A glutamate juts from one helix of this betaproteobacterial acyl-CoA thioesterase, placing a negative charge right beside a run of hydrophobic side chains. The enzyme is the target, and the binder is a nanobody of 118 residues.

Target sequence: MHRLSMESSKQVVTQRGTTPAPYYANSGPVMHEVLMPVRWGDMDAFAHVNNTVYFRFMEQCRIEWFLKIGAHIEQSDIVPMLVGADCRFIRAIKHPAVARVTIAVGDVGPKVVQTPHEIWVDDTLCAVGDCKIVWISQAANKAIALPEDIRARLVAR

Starting nanobody: QVQLQESGGGLVQAGGSLRLSCAASGYTFTDYPHGWYRQAPGKEREFVAAITRHGYLIYADSVKGRFTISRDNAKNTVYLQMNSLKPEDTAVYYCAAIRSSGIFTMYWGQGTQVTVSS

Computed backbone of the complex, before any changes:
Amino acid sequence: MHRLSMESSKQVVTQRGTTPAPYYANSGPVMHEVLMPVRWGDMDAFAHVNNTVYFRFMEQCRIEWFLKIGAHIEQSDIVPMLVGADCRFIRAIKHPAVARVTIAVGDVGPKVVQTPHEIWVDDTLCAVGDCKIVWISQAANKAIALPEDIRARLVAR
Amino acid sequence: QVQLQESGGGLVQAGGSLRLSCAASGYTFTDYPHGWYRQAPGKEREFVAAITRHGYLIYADSVKGRFTISRDNAKNTVYLQMNSLKPEDTAVYYCAAIRSSGIFTMYWGQGTQVTVSS
């Protein structure tokens, strides 16, 4: 979704118009979302949600989605592994707030799956993230080609 | 070594209640999400409920409002309170410890049978 932001409510000099992040903005349909109340303890000394907490938000959403779709292969040593994560911080979040965290499926390569995230408070997009997942054989200790049954689960709605 | 032992299964009439327990040992209990899955004969194992290490609760749509997952960190135990049971809830119920940081993997208990008679 190409989000409306503070820009749509006012003709401000938009960081979105100058921001090179079409990868984050062009994710596929939202596959899962979670509402996460922001805790007072999530705040740093500058009275904003600590930047590391945004990765916890993304992890929570990803875990819930993985549980629902069965991202592991039962009775095998083949498991998903996070191999990259980054986050662009757009607007600070302060307590009290409820973060709405989404996950989508971006590029699905031969081995690497991109899972873009968005973090919203009300109608304000506060952060966008990008996580990269591979499936590994634990016995071989290496990434493998994306199993076909996993590929099917990632795109099923 | 991770060990999970379920208990509390049994036979119950439709509309009744059961409470499952899962005693955990061999790892730092509070570092991991825990969950319940179930498997009916001839079906794939399906997700029922989970509690994350930060205390967030996740339920399958089919059990939402009827089942409650909880834990007691002092006893290293996860619970599933099952109310308003239906015959379609009949299954072997499995406790799981979920490794979710980096690598996503599941450690399973042996399962406990729940049978709901109509």

Residues are numbered sequentially along each chain, without antibody-specific numbering. The glutamate is the target's E64, and its helix also carries Q60, I63, F66, L67 and K68. Nearby lie a strand running from V79 to L82 and another that includes V34 and L35.

All structures and binding outcomes here are computational estimates, and none has been measured. Each design is made from the baseline, the best design so far, and compared with it. The first baseline is the starting nanobody, which has no reliably predicted position on the target.

## Design 1: R53Y, I98K and F104Y

With R53Y in CDR2 and I98K and F104Y in CDR3, the design scores below the baseline. The mutations remove a positive charge from one loop, add one to the other and give an aromatic ring a hydroxyl group. Neither version settles convincingly on the target, so contacts cannot explain the difference.

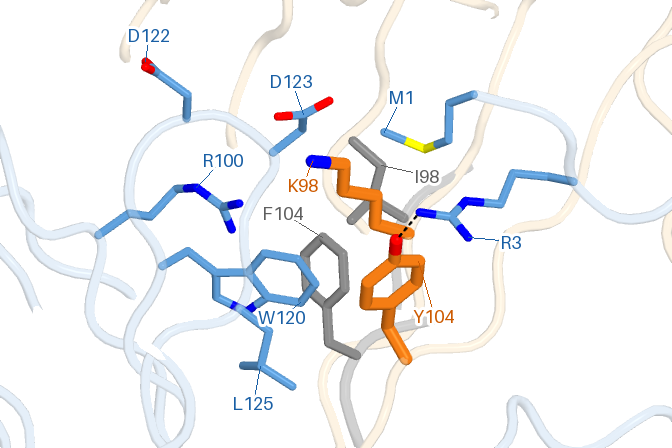
F104Y and I98K near target R100, W120 and D122, with the old binder laid onto the new pose; old side chains are gray, new ones orange and target residues blue. Here and below, any dashes link polar atoms that lie close in one sampled model; the text follows the consensus of the predictions, so the two can differ.

## Design 2: I58L and F104L

Placing leucine at both 58 in CDR2 and 104 in CDR3 gives a design that scores below the starting nanobody. I58L moves a branch point, while F104L trades a flat ring for a smaller aliphatic group. The binding position remains uncertain, and the loss cannot be assigned to either mutation.

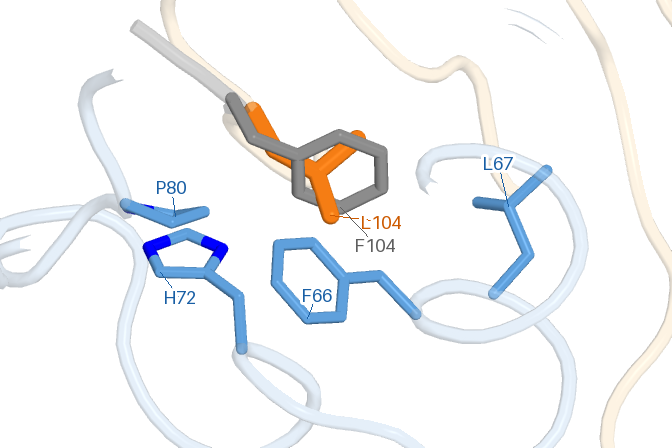
F104L with target F66, L67, H72 and P80.

## Design 3: A50I and Y56V

The CDR2 pair A50I and Y56V also scores below the baseline. One side chain grows and the other shrinks, leaving both branched and hydrophobic. There is still no dependable model of the complex from which to read a cause.

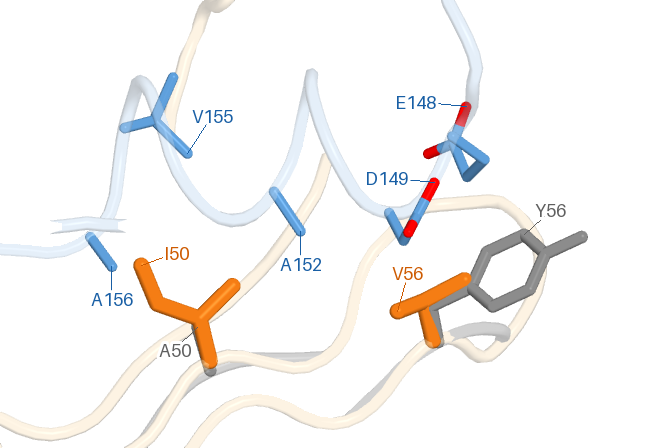
Y56V and A50I near target E148, D149 and A152, with the old binder laid onto the new pose.

## Design 4: I58K, G102S and T105A

This design combines I58K in CDR2 with G102S and T105A in CDR3, and it scores below the baseline. It adds a charge, replaces a flexible glycine and trims a threonine. None of this gives the nanobody a well-defined place on the target.

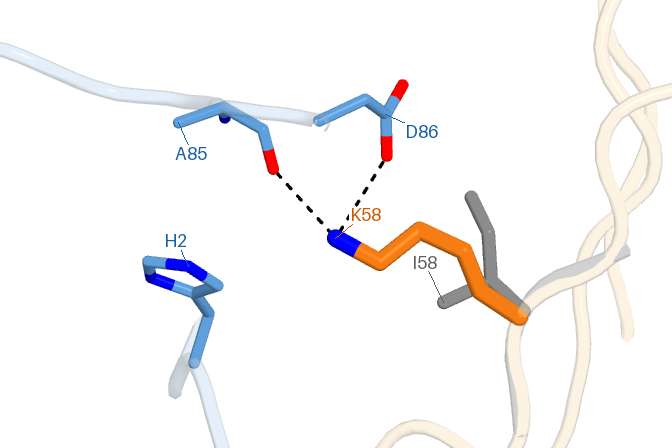
I58K near target H2, A85 and D86, with the old binder laid onto the new pose.

## Design 5: A50Q, I58F and I98V

A50Q and I58F enlarge CDR2 side chains while I98V shortens one in CDR3, and the result scores below the baseline. The placement is again too uncertain to interpret, so the comparison says little about any single position. The starting nanobody remains the baseline.

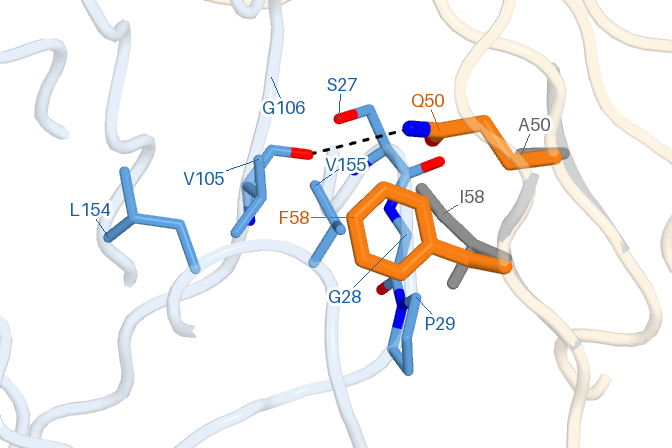
I58F and A50Q near target P29, V105 and L154, with the old binder laid onto the new pose.

## Design 6: Y56R and I103M

Y56R in CDR2 and I103M in CDR3 together score far above the baseline, and a defined interface appears. The binder's R56 forms a salt bridge with target E64 and lies against V34 and Q60. Arginine suits such a spot because its long stem can rest on neighboring residues while its charged tip reaches a carboxylate.

The binder's M103 settles against target V79, M81 and Q138, where a flexible, nonpolar chain can follow an uneven surface. This comparison alone cannot divide the credit between the mutations. Both are carried forward in the new baseline.

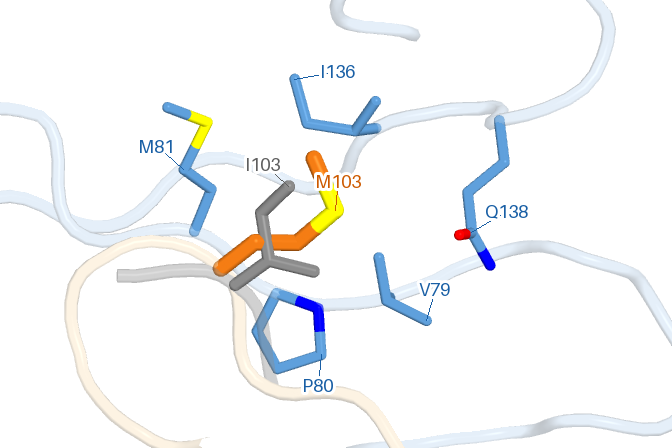
I103M with target V79, P80, M81, I136 and Q138.

## Design 7: P33F

The single CDR1 mutation P33F scores above the baseline. Proline makes no consistent contact with the target, whereas the phenylalanine ring reaches I63 on the target helix. Covering this hydrophobic side chain is a likely source of the gain.

The nanobody's framework also engages: Y37 forms a hydrogen bond to the backbone of target L67, F47 meets K68, and W108 meets H72. One larger side chain thus seems to help seat a whole face of the binder. F33 joins the baseline.

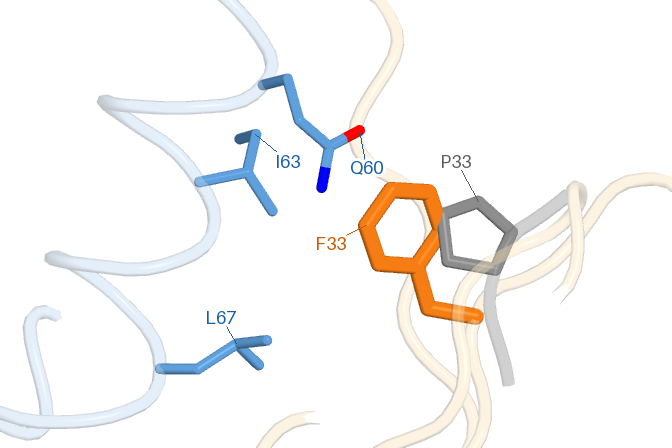
P33F with target Q60, I63 and L67.

## Design 8: I58Y and M103Y

Tyrosines at 58 in CDR2 and 103 in CDR3, I58Y and M103Y, score far below the baseline. Before the change, the binder's I58 rests against target E64 and K68, and M103 against V79 and M81. Afterward the complex can no longer be modelled with confidence. A rigid ring with a polar tip may fit poorly where an aliphatic chain sits, although either mutation could be responsible.

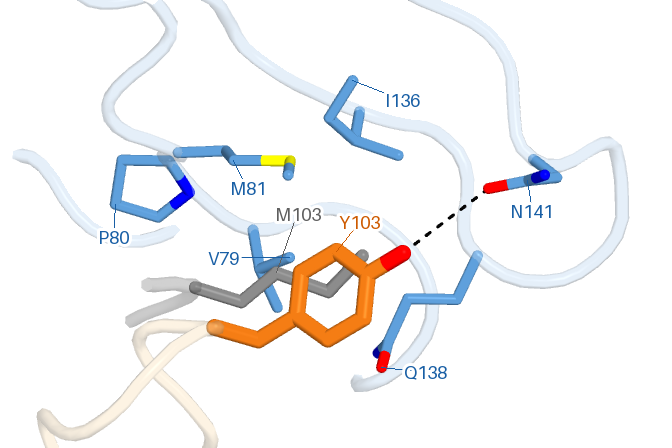
M103Y with target V79, P80, M81, I136 and Q138.

## Design 9: R56I

On its own, R56I in CDR2 scores far below the baseline. The arginine provides the salt bridge to target E64, a hydrogen bond to the backbone of L35 and contact with Q60. Isoleucine, short and nonpolar, keeps only the Q60 contact. A salt bridge between framework E44 and target R153 disappears too. The size of the drop suggests that position 56 needs reach and polar bonding, which hydrophobic contact cannot replace.

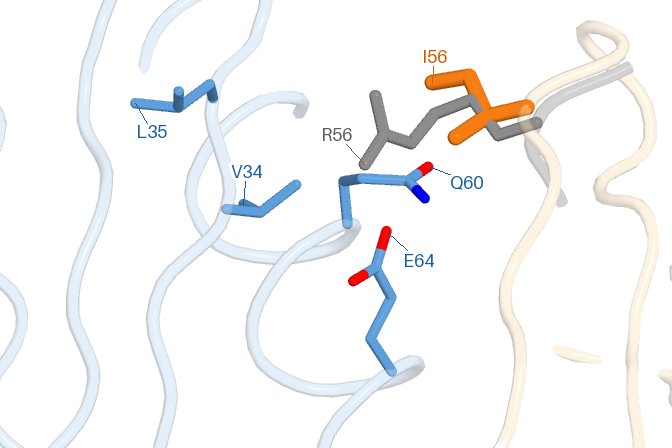
R56I with target V34, L35, Q60 and E64.

## Design 10: R56Y

Returning to the original tyrosine with R56Y scores below the baseline. The ring touches target M36, R39 and Q60 and forms a hydrogen bond to R39, but the bonds to E64 and L35 are gone. Elsewhere, the binder's R53 gains a salt bridge with target E59, and its H54 contacts the target's R39 and R56. Meanwhile, the framework loses its contacts from E44 to target R153 and from W108 to target H72.

These new interactions may explain why tyrosine costs less than isoleucine. They apparently do not make up for what is lost, and arginine stays.

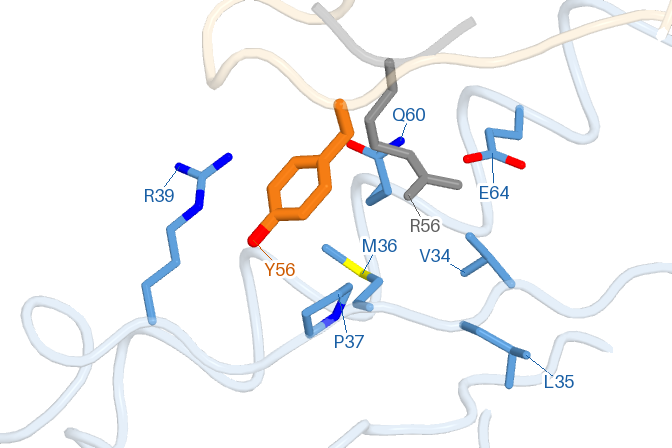
R56Y with target V34, L35, M36, R39, Q60 and E64.

## Design 11: H54D and G102L

H54D in CDR2, paired with G102L in CDR3, scores above the baseline. The histidine has no lasting target contact, while the aspartate forms a salt bridge with target R39. Glycine 102 only grazes target P80, M81 and L82. Leucine lies against M81 and L82, and its backbone forms a hydrogen bond with the backbone of L82.

The pairing resembles that between neighboring strands, with a hydrophobic side chain covering the adjacent surface. Either mutation may account for the gain, and both enter the baseline.

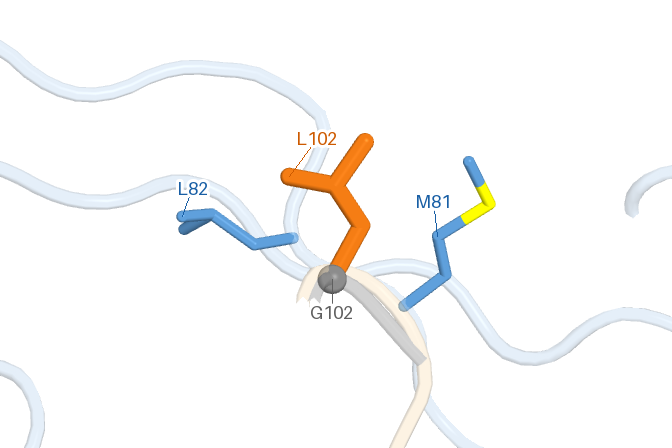
G102L with target M81 and L82.

## Design 12: I58H, S100F and L102M

Combining I58H in CDR2 with S100F and L102M in CDR3 scores below the baseline. The binder's H58 stays against target E64 and adds a hydrogen bond to it. F100 reaches well beyond serine's contact with I63, touching target R62, F66, P80, M81, L82 and I133 and bonding through its backbone to E59 and R62. M102 keeps the backbone bond to L82 but loses the side-chain contact there.

The whole nanobody shifts. Its D31 gains a salt bridge with target R56, and F33 meets Q60 and E64, but the framework gives up the bond from Y37 to target L67 and the salt bridge from R45 to target E74. The bulky F100 may be displacing the binder, though it is not tested alone. A richer set of local contacts need not improve the interface as a whole.

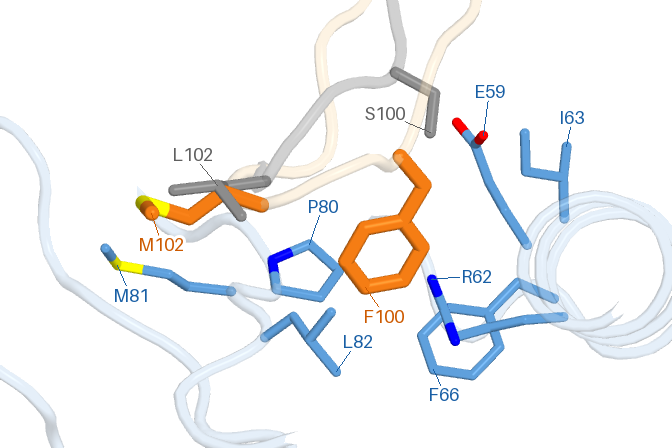
S100F and L102M with target E59, R62, I63, F66, P80, M81 and L82.

## Design 13: R53P, I58L and S100P

R53P and I58L in CDR2, with S100P in CDR3, score above the baseline. Direct contacts hardly change: position 53 still has no regular partner, L58 rests on target E64 as isoleucine does, and P100 takes over serine's contact with I63. Elsewhere, the binder's F33 adds target L67 and T52 meets E64, while R56 leaves Q60. Framework E44 comes close to the like-charged target D149.

These contacts do not clearly explain the gain. Proline restricts the backbone, so the loops may be held nearer the shapes they adopt in the complex. All three mutations pass into the baseline.

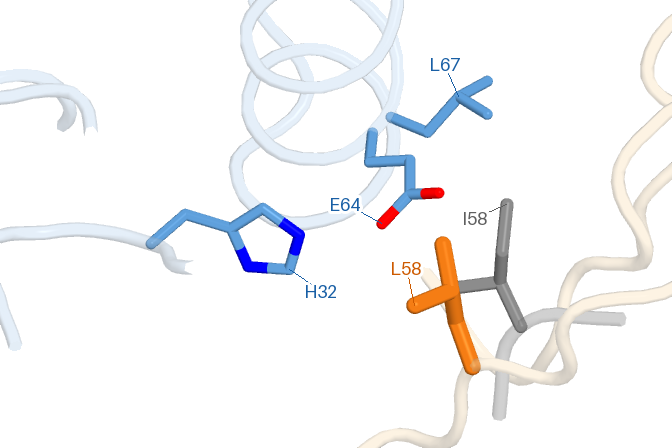
I58L with target H32, E64 and L67.

## Design 14: F33Y, R56Q and T105Y

With F33Y in CDR1, R56Q in CDR2 and T105Y in CDR3, the design scores below the baseline. Y33 preserves the contacts with target Q60, I63 and L67, and Y105 lies against V79 and Q138, which threonine only brushes. The binder's Q56 forms a hydrogen bond to the backbone of target L35 but loses V34 and the salt bridge to E64.

The approach of binder E44 to target D149 is relieved, without rescuing the design. The missing salt bridge is the likeliest cause, given the single mutations at 56, though it is not isolated here.

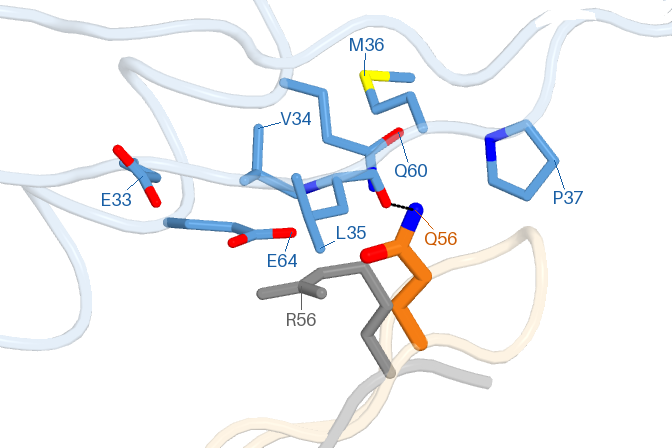
R56Q with target V34, L35, Q60 and E64.

## Design 15: T105L

T105L in CDR3 scores about level with the baseline. Leucine makes firmer contact with target V79 than threonine, which skims V79 and Q138. The added hydrophobic contact brings no clear benefit, suggesting that this position is peripheral. T105 is retained.

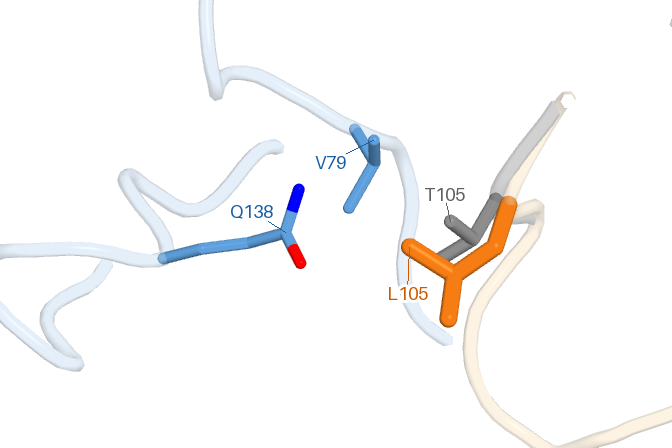
T105L with target V79 and Q138.

## Design 16: M103I

Restoring the original CDR3 isoleucine with M103I leaves the score essentially unchanged. Both side chains touch target V79, M81 and I136, so this patch appears to accept either aliphatic shape. The result also points to Y56R as the main contributor in design 6, although the surrounding sequence has changed since then. The baseline keeps M103.

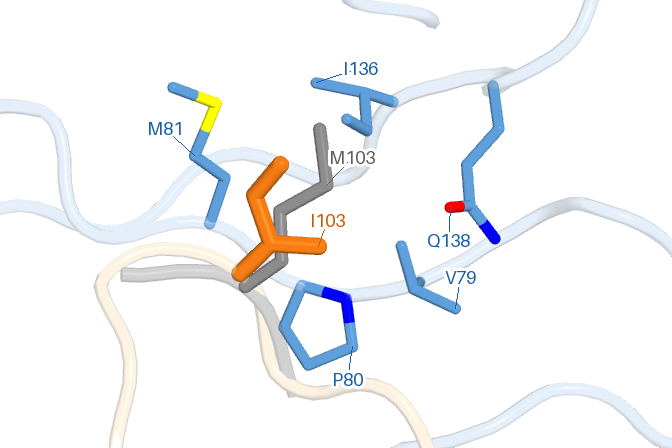
M103I with target V79, P80, M81, I136 and Q138.

## Design 17: L58K

The lone mutation L58K in CDR2 scores far below the baseline. Leucine rests against target E64, and lysine might seem a natural partner for that glutamate, yet the nanobody loses its well-defined placement. No reliable contacts remain to show why. One possibility is that E64 is already served by the binder's R56, and another positive charge is poorly accommodated so near that arginine and target K68.

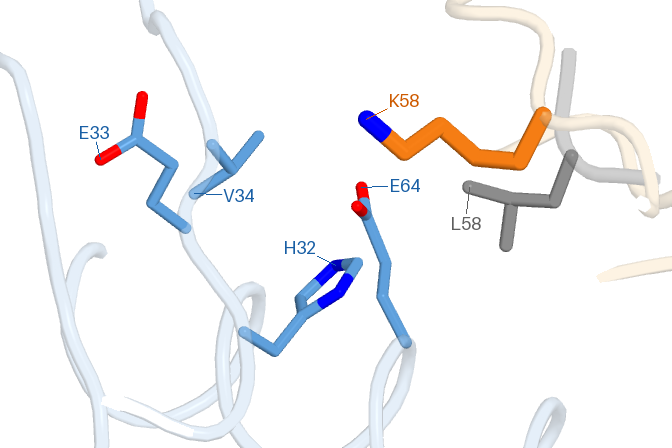
L58K with target H32, E33, V34 and E64.

## Design 18: F33I and F104L

Replacing two aromatic rings, through F33I in CDR1 and F104L in CDR3, scores below the baseline. The binder's F33 spans target Q60, I63 and L67, whereas I33 reaches only L67. L104 retains I63, F66, P80 and the backbone hydrogen bond with P80, but loses L67.

The binder's T52 also leaves target E64, D54 loses a hydrogen bond to Q60, and E44 moves away from D149. The smaller side chains probably cover the helix less completely, though their separate costs are unknown.

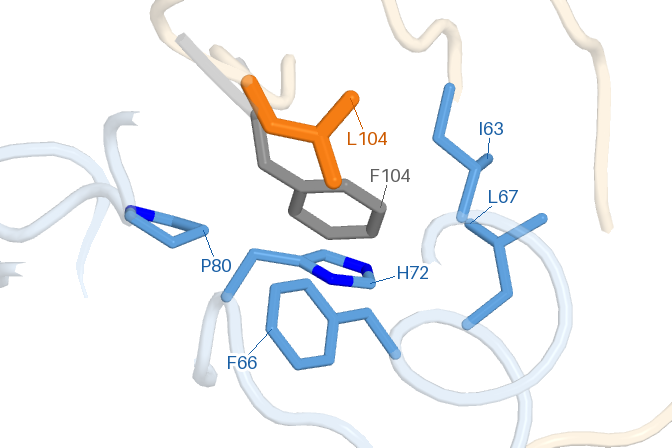
F104L with target I63, F66, L67, H72 and P80.

## What the target favors

The best design overall is design 13, which scores far above the starting nanobody and has a confidently predicted interface. It carries P33F, R53P, H54D, Y56R, I58L, S100P, G102L and I103M.

Final nanobody: QVQLQESGGGLVQAGGSLRLSCAASGYTFTDYFHGWYRQAPGKEREFVAAITPDGRLLYADSVKGRFTISRDNAKNTVYLQMNSLKPEDTAVYYCAAIRPSLMFTMYWGQGTQVTVSS

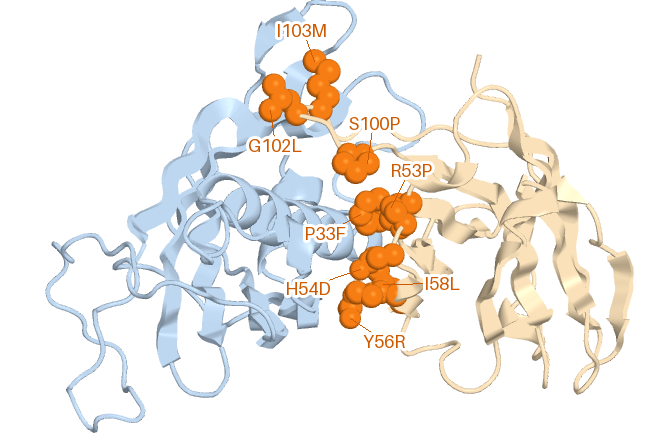
The whole final complex, with the target pale blue, the binder pale orange and side chains that differ from the start as orange spheres.

The predictions favor arginine at binder position 56, bridging to target E64, with an uncharged aliphatic residue beside it at 58. They favor phenylalanines at 33 and 104 to cover the helix around target I63 and L67. Along the target strand from V79 to L82, they favor leucine at 102 and either methionine or isoleucine at 103, with the backbones of 102 and 104 bonding to L82 and P80.

Aspartate at 54, which ends up bonded to target Q60, and prolines at 53 and 100 belong to improved designs, though none is tested alone. The framework completes the modelled interface, with Y37, F47, R45 and W108 meeting the target between L67 and E74, and E44 pairing with R153.

The clearest changes to avoid are removing the arginine at 56 and placing lysine at 58. Evidence from combined mutations also argues against tyrosines at 58 and 103, shrinking the rings at 33 and 104, and bulk at 100, where new contacts come with a loss of framework ones.